# Minibinder design against PTS sugar transporter subunit IIA

The target was PTS sugar transporter subunit IIA from Desulfomicrobiaceae.

Target sequence: MQFSEFLHPSHVLPELSARTKTEVLAELVRPVIPLFPSVSPEAVVQILLERERLGSTAIGDGIAIPHGNVDGLDHIAVVVGRSTQGVEFDSVDHKPVHIITLVLAPAGGAGMHLKVLASLARLLRDVNFRQSFLSAPPSQLFELMTSYPLA

Starting binder: MEEELKKLLKKIFKPFDPNYEEYAEFVLEEYKEKGKLEKLLEVINKARKKYSNPYQIYFELVVNAD

Here is the predicted structure of the unmutated complex.
């Protein structure tokens, strides 16, 4: 699966300003607000926070993959954010996260969002990808996400 | 064997996600499609020794299906 089907260049945030989980989720939702005009940005953030309360989506190695289902979407939306200074995301290792990838899926889209989450995990757990992504100029981040070979 | 693996996966994911049945089914189908169903139990046991967080276990399982 190629992320070019789900990721628009304007959905890559090369330097997140947020320092906390709630702030970063609000920041990540901003680029995709036009995709769900019938649902407020605040409601989307609450959906994401409710999911986080079941257990943090920080998966280690400075990575979090928050996700949620939003009524009104007709396709999966992905937003990728980088934070040089780090975001407090309730990781079990007590370390900040530096790559946060939001996945929003249509309600009732069984299976597809799990495929997207699996593909992100394969990519983000690759140490060479992470090192490249964290060190790259902002202008190269979209190409790195969409051109990196995936199985 | 398949039914017992499904029950085990559901048990692992249930405390973490209300969609635990979807997670269990997705993992099971990934291993079936790749002809690795006979290895799934071994990978589950290894992942549970390495991680206590079910979300991390899920991702470990999907990475090792390849």
């Amino acid at each position: 699966m190629q992320f070019s089907e789900f990721l628009h260049p304007s959905h890559v945030l090369p330097e997140l300003s947020a320092r906390t989980k709630t702030e970063v989720l609000a920041e990540l939702v901003r680029p995709v607000i036009p995709l769900f005009p019938s649902v407020s940005p605040e409601a989307v953030v609450q959906i994401l926070l409710e999911r986080e309360r079941l257990g943090s989506t920080a998966i280690g190695d400075g990575i979090a993959i928050p996700h949620g289902n939003v009524d009104g979407l007709d396709h999966i939306a992905v937003v990728v954010g980088r934070s040089t200074q780090g975001v407090e995301f309730d990781s079990v290792d007590h370390k900040p996260v530096h790559i946060i990838t939001l996945v929003l899926a249509p309600a009732g889209g069984a299976g597809m969002h799990l495929k997207v989450l699996a593909s992100l995990a394969r990519l983000l757990r690759d140490v060479n990808f992470r090192q490249s992504f964290l060190s790259a100029p902002p202008s190269q981040l979209f190409e790195l996400m969409t051109s990196y070979p995936l199985a | 064997m398949e039914e017992e693996l499904k029950k085990l996966l559901k048990k692992i994911f249930k405390p973490f996600d209300p969609n635990y049945e979807e997670y269990a089914e997705f993992v099971l189908e990934e291993y079936k499609e790749k002809g690795k169903l006979e290895k799934l139990l071994e990978v589950i046991n290894k992942a549970r020794k390495k991680y206590s967080n079910p979300y991390q276990i899920y991702f470990e399982l999907v990475v090792n299906a390849d």

None of these binders was made or assayed, so all structures and binding effects are computed predictions.

## The arginine contacts and the aromatic side chains

The first variant changed the binder at two sites, Asp17Phe and Glu60Gln. The original residues formed salt bridges with target Arg51 and Arg125, respectively. Binding was predicted to be roughly preserved, and the starting design remained the current lead. The pose shifted and neither replacement kept a steady contact, suggesting that these bridges were dispensable here.

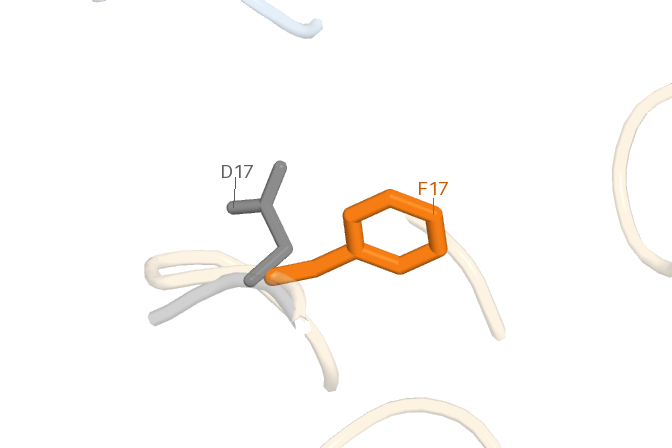
Asp17Phe, with the old binder laid onto the new pose and no target residue near enough to draw; close-ups show old side chains in gray, new ones in orange and target residues in blue. Throughout, dashed lines are the polar contacts of just the one model drawn; a bond that most other predictions lack is treated as absent in the text.

Next came Tyr55Phe and Asp66Ser. Tyr55, in the binder's fourth helix, packed against target Thr57 and His67 and hydrogen-bonded to His67 and the Ile65 backbone. Asp66, at the binder's end, paired with target Arg122. The variant was predicted to outperform the current lead and replaced it. Phe55 packed against target Thr57, Ile59, Ile65 and His67, while Ser66 only grazed Arg122. A nonpolar ring may suit those isoleucines, though either change could have supplied the gain.

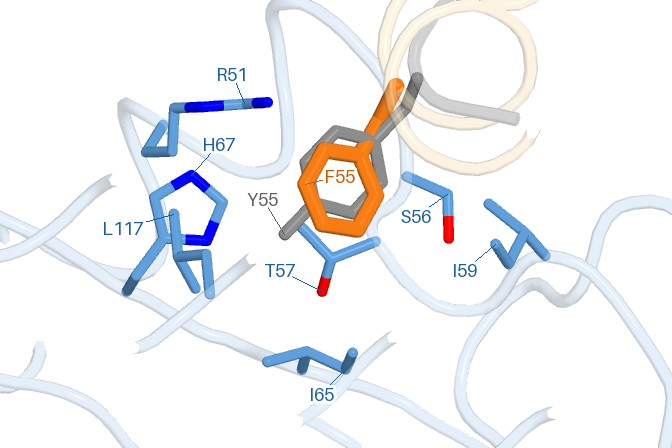
Tyr55Phe among target Thr57, Ile59, Ile65 and His67.

Tyr23Trp replaced a residue in the binder's second helix that hydrogen-bonded to target His67 and rested on Leu114. It greatly improved the modelled grip and was carried forward. Trp23 gave up the hydrogen bond but packed against target His67, Leu114 and Leu117. Its broader ring probably buried more of this hydrophobic patch.

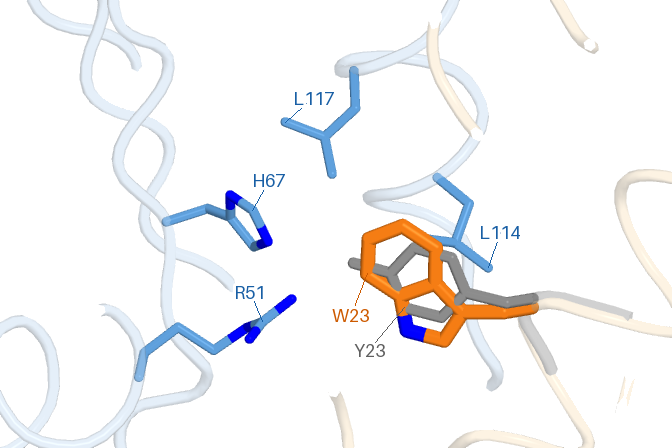
Tyr23Trp beside target His67, Leu114 and Leu117.

Glu30Pro was combined with Asn53Asp. Glu30, in the second helix, formed a salt bridge with target Arg122, while loop residue Asn53 hydrogen-bonded to the target's Ser56 backbone and touched Val92. Predicted binding was severely impaired, and both changes were dropped. The complex could not be placed with confidence. Proline may have disrupted the helix, or aspartate may have been a poor partner for the target backbone.

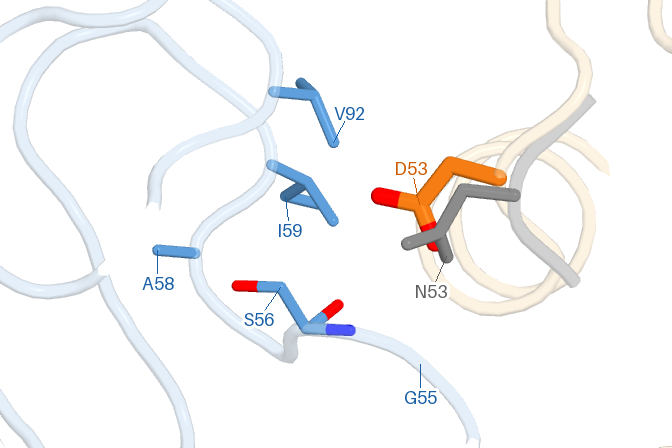
Asn53Asp, laid onto the earlier design's pose, near target Gly55, Ser56 and Val92.

Asn53Thr and Phe55Trp altered that same binder asparagine and the ring lying on the target's isoleucines. The current lead was predicted to be much the better binder and was retained. Thr53 touched only target Gly55, and Trp55 lacked the Ile59 contact. Binder Gln56 also lost its hydrogen bond to the Ile59 backbone. An oversized ring or the loss of the asparagine's bond could have unsettled this corner.

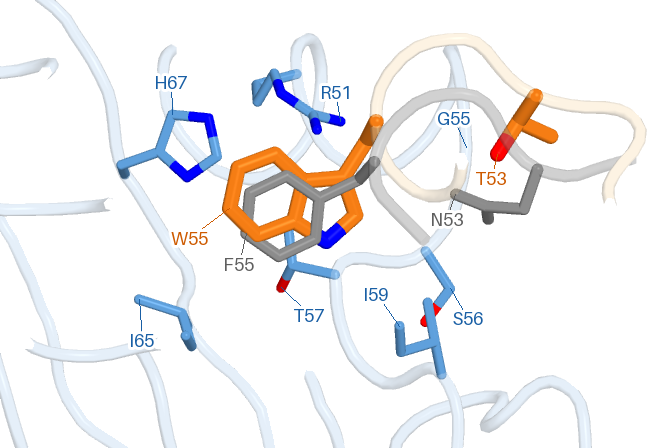
Phe55Trp and Asn53Thr near target Gly55, Ser56, Thr57, Ile59, Ile65 and His67.

## The target helix around Ala118 and neighboring sites

Phe26Met and Val62Leu changed two binder residues that met at target Ala118. Phe26, in the second helix, also covered target Leu114 and Lys115. The pair greatly loosened the predicted grip and was discarded. The pose shifted, and Met26 no longer reached Ala118, although Leu62 did. Losing the flat ring or crowding the site with leucine may have spoiled the fit.

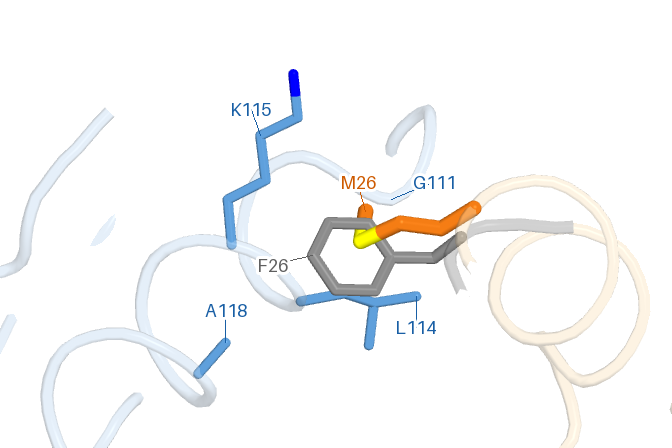
Phe26Met facing target Leu114, Lys115 and Ala118.

Phe26Tyr added a hydroxyl to that ring, while Gln56Pro replaced a fourth-helix residue that packed on target Ile59 and hydrogen-bonded to its backbone. Computed binding was far poorer, so neither was kept. Tyr26 retained the ring's contacts, and Pro56 touched Ile59 without the hydrogen bond. That loss was a plausible cause, but a penalty for the hydroxyl could not be excluded.

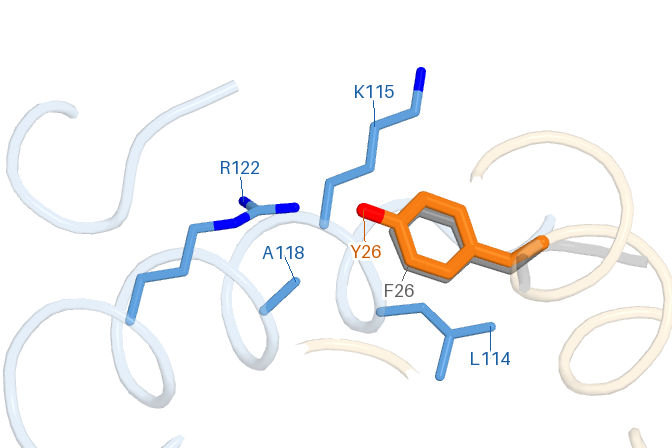
Phe26Tyr near target Leu114, Lys115, Ala118 and Arg122.

Phe26Leu and Phe55Leu removed the rings lying over target Ala118 and Ile65, respectively. The current lead was expected to bind far better and stayed in place. Leu26 fell short of Ala118 and Leu55 of Ile65, suggesting that leucine matched the hydrophobicity of these rings but lacked their reach.

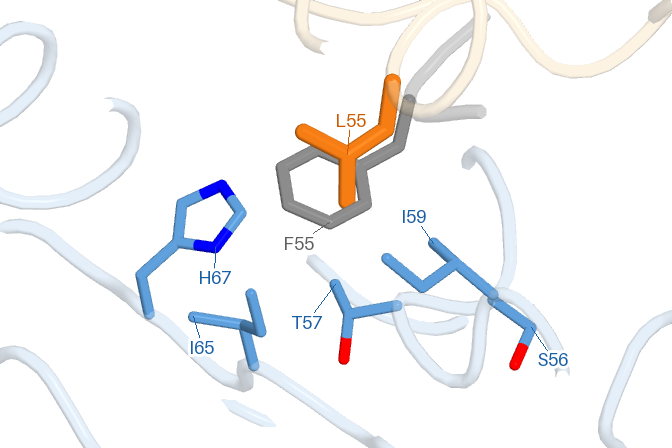
Phe55Leu beside target Thr57, Ile59, Ile65 and His67.

Phe16Leu was paired with Val63Thr. Phe16, in the first helix, packed against target Arg51 and Gly55, with a backbone hydrogen bond to Arg51. Val63, in the fourth, touched target Ala121 and Arg125. The modelled grip was about unchanged, and the current lead stood. Leu16 kept only the Arg51 packing, while Thr63 added contact with Arg122 and a hydrogen bond to Arg125. Gains and losses may have balanced.

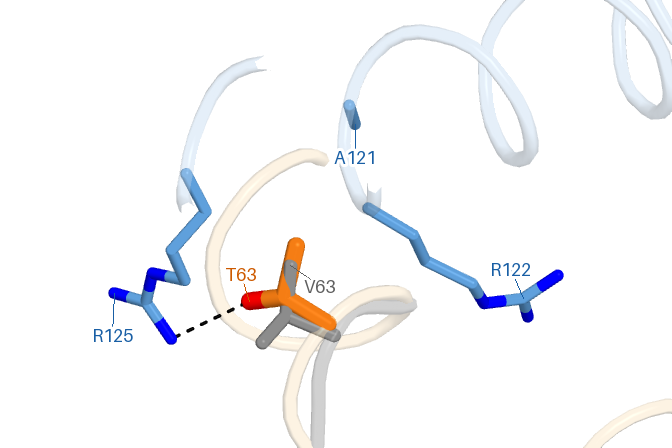
Val63Thr near target Ala121, Arg122 and Arg125.

Phe26Leu was then tried alone, removing the ring over target Leu114, Lys115 and Ala118. Predicted binding fell sharply, and the change was rejected. Leu26 again missed Ala118, and binder Trp23 lost target Leu117. This change was therefore damaging by itself, probably because the ring both covered the small alanine and supported the neighboring tryptophan.

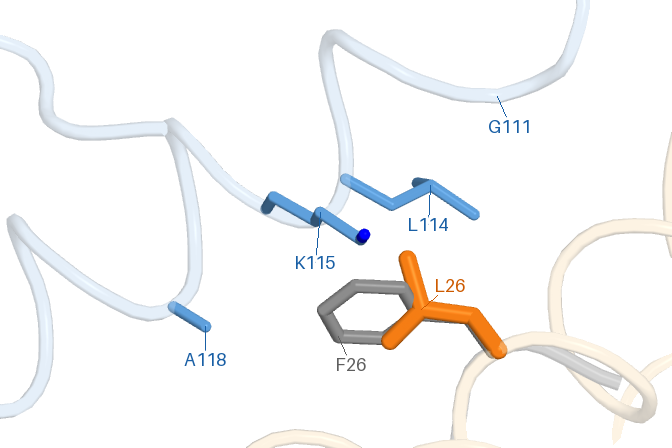
Phe26Leu facing target Leu114, Lys115 and Ala118.

## The Ala110 loop, His67 and the binder's periphery

Glu22Asp shortened a second-helix side chain touching target Ala110, and Tyr58Phe removed a fourth-helix hydroxyl bonded to the target's Leu114 backbone. This variant was predicted to bind better and became the current lead. Asp22 packed against target Ala110 and Gly111, while Phe58 only brushed Leu114 and Leu117. The shorter acid may have fitted the loop more closely, or shedding the hydroxyl may have made burial easier.

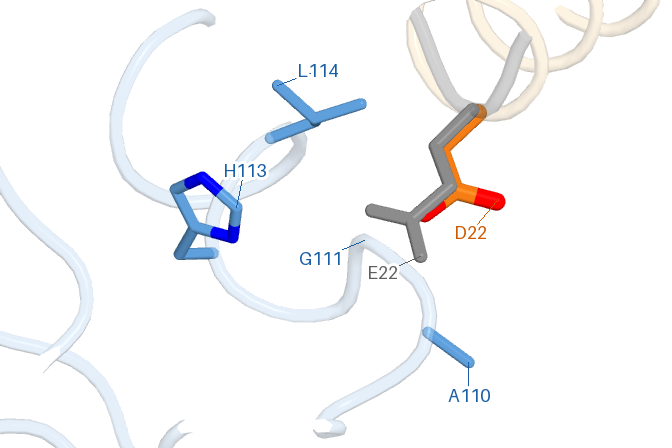
Glu22Asp beside target Ala110, Gly111, His113 and Leu114.

Glu38Asp and Lys46Arg changed third-helix residues with no lasting target contact. The computed grip stayed much the same, and they were not adopted. Both replacements preserved charge and remained off the interface, which probably explains their small effect.

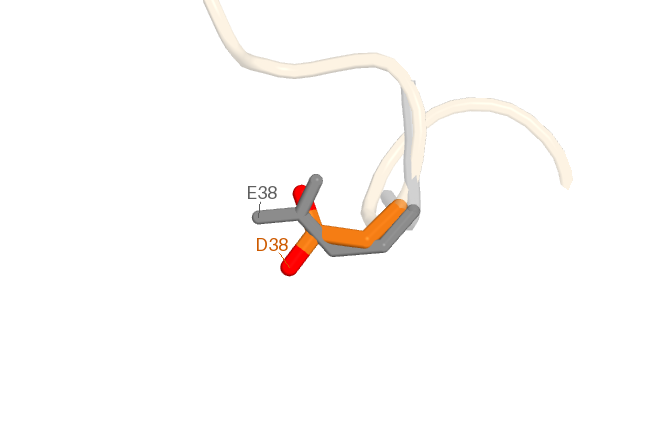
Glu38Asp, with no target residue near enough to draw.

Trp23Tyr restored the original residue in place of the tryptophan covering target His67, Leu114 and Leu117. Modelled binding was strongly impaired, so tryptophan stayed. Tyr23 regained the His67 hydrogen bond but missed Leu117, supporting the inference that hydrophobic coverage mattered more here than that bond.

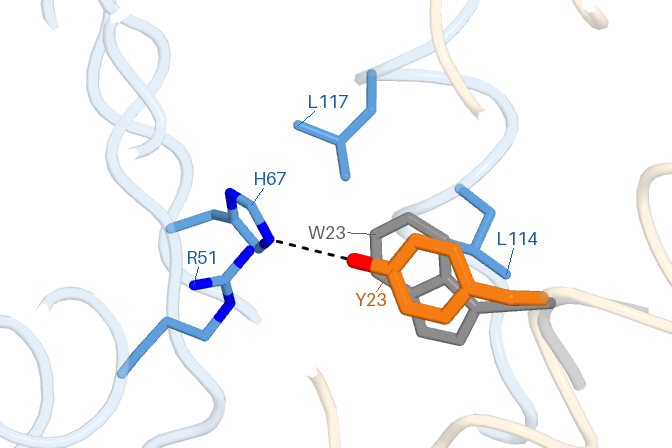
Trp23Tyr beside target His67, Leu114 and Leu117.

Ser66Asn changed the binder's last residue, which in the current lead hydrogen-bonded to target Arg122. The variant was predicted to roughly match the current lead and was set aside. Asn66 kept the bond and added some packing, so either small polar residue appeared adequate.

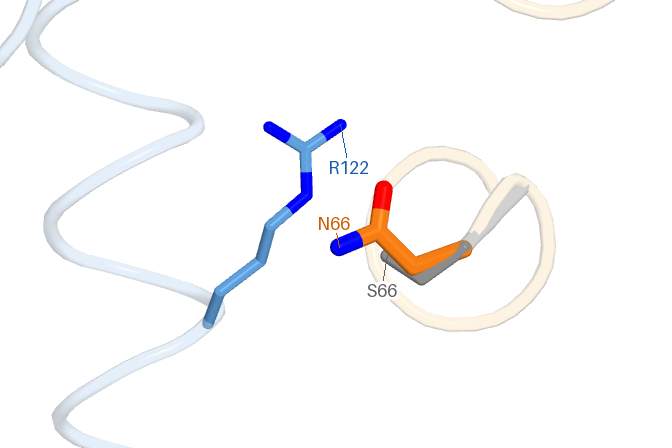
Ser66Asn next to target Arg122.

Ile12Ala trimmed a first-helix residue that had no steady contact with the target. It loosened the predicted grip and was dropped. Ala12 made no contact either, but binder Gln56 lost its bond to the target's Ile59 backbone and binder Phe59 lost target Ile65. The effect was presumably indirect, perhaps through poorer packing within the binder.

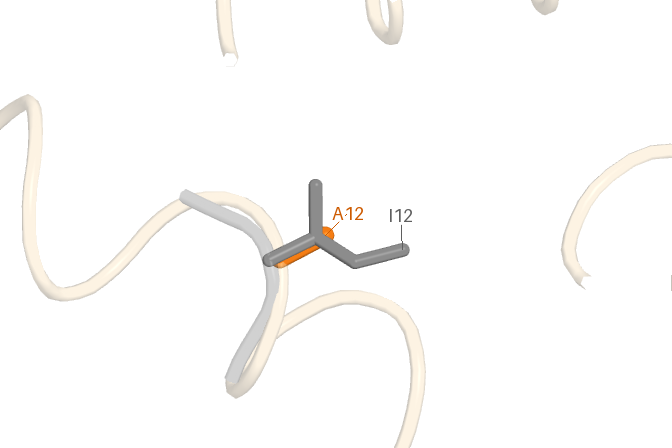
Ile12Ala, with no target residue near enough to draw.

## The surface around Arg51

Phe16Met and Phe55Gln replaced the ring on target Arg51 and Gly55 and the ring on target Thr57, Ile65 and His67. Binding was computed to be much weaker, and the current lead was kept. Met16 barely reached the target. Gln55 hydrogen-bonded to target His67 and the backbones of Arg51 and Gly55 but abandoned Thr57 and Ile65. Those polar bonds apparently could not offset the packing lost across the pair.

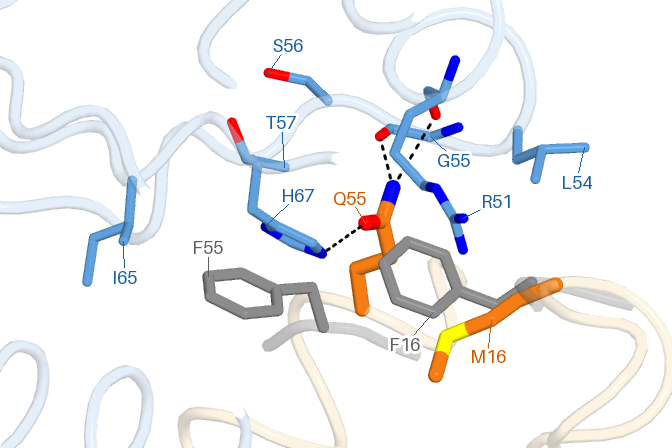
Phe55Gln and Phe16Met near target Arg51, Leu54, Gly55, Thr57, Ile65 and His67.

Phe16Asp and Phe26Gly removed the rings contacting target Arg51 and Ala118, respectively. The current lead was predicted to be by far the better binder and remained. Asp16 made no stable contact, and Gly26 only grazed target Leu114. Losing Phe26 could have been enough, given the leucine result, and glycine also tends to destabilize helices.

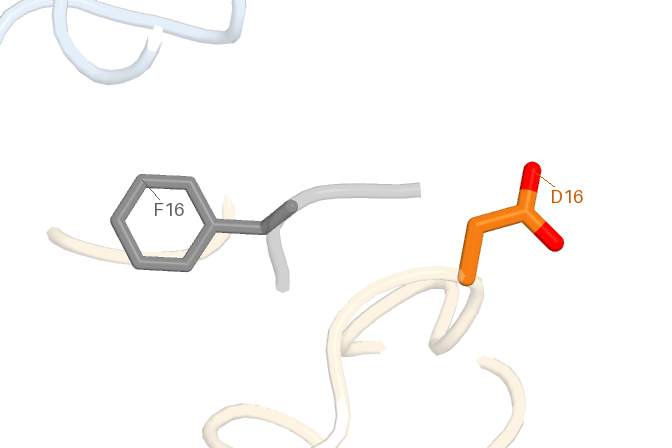
Phe16Asp, with the old binder laid onto the new pose and no target residue near enough to draw.

Phe16Leu was combined with Asn19Glu. Phe16 lay against target Arg51 and Gly55, while loop residue Asn19 lightly touched target Asn69. The predicted grip was essentially unchanged, and the pair was not taken up. Leu16 only brushed target Leu54, but Glu19 formed a salt bridge with Arg51 and a hydrogen bond to Asn69, possibly compensating for the lost packing.

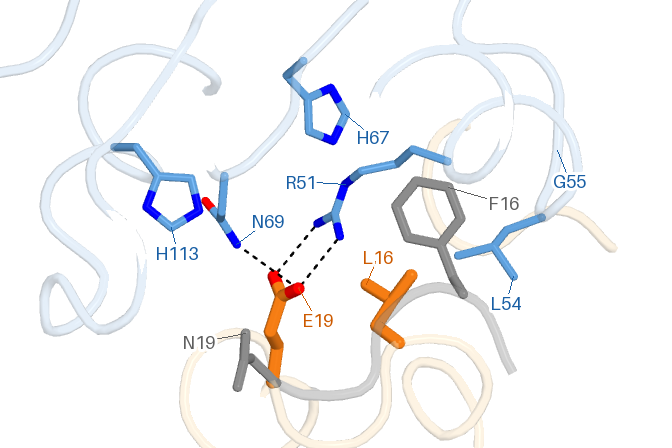
Phe16Leu and Asn19Glu near target Arg51, Leu54, Gly55 and Asn69.

## The interface as a whole

The best design carried Glu22Asp, Tyr23Trp, Tyr55Phe, Tyr58Phe and Asp66Ser. It was predicted to bind far better than the starting design, with a confidently modelled interface.

Final binder: MEEELKKLLKKIFKPFDPNYEDWAEFVLEEYKEKGKLEKLLEVINKARKKYSNPFQIFFELVVNAS

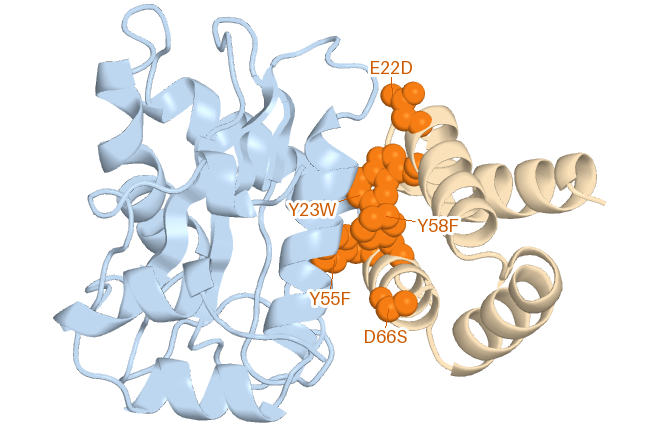
The final complex, with the target in pale blue, the binder in pale orange and side chains that differ from the start as orange spheres.

The predictions favored broad aromatic packing. The clearest preferences were binder Trp23 over target His67, Leu114 and Leu117, and binder Phe26 over target Leu114, Lys115 and Ala118. Phenylalanine was also favored at binder position 55, against target Thr57, Ile65 and His67, although it was only ever varied alongside another change. Binder Phe59, never varied, covered target Ile59, Ile63, Ile65, Ala121 and Arg125.

Around these rings, the predictions favored keeping binder Asn53 and Gln56, whose amides can bond to the target backbone, and the bulk of binder Ile12. Asp22 and Phe58 were favored as a pair. The edges were more permissive: binder position 66 accepted serine or asparagine, position 16 accepted leucine in both pairings, and the salt bridges to target Arg51 and Arg125 appeared optional.

The models argued against smaller side chains at binder positions 23 and 26, and against trading ring packing for hydrogen bonds. Proline or glycine in the contacting helices also appeared only in variants predicted to bind much more weakly, though always with a second change.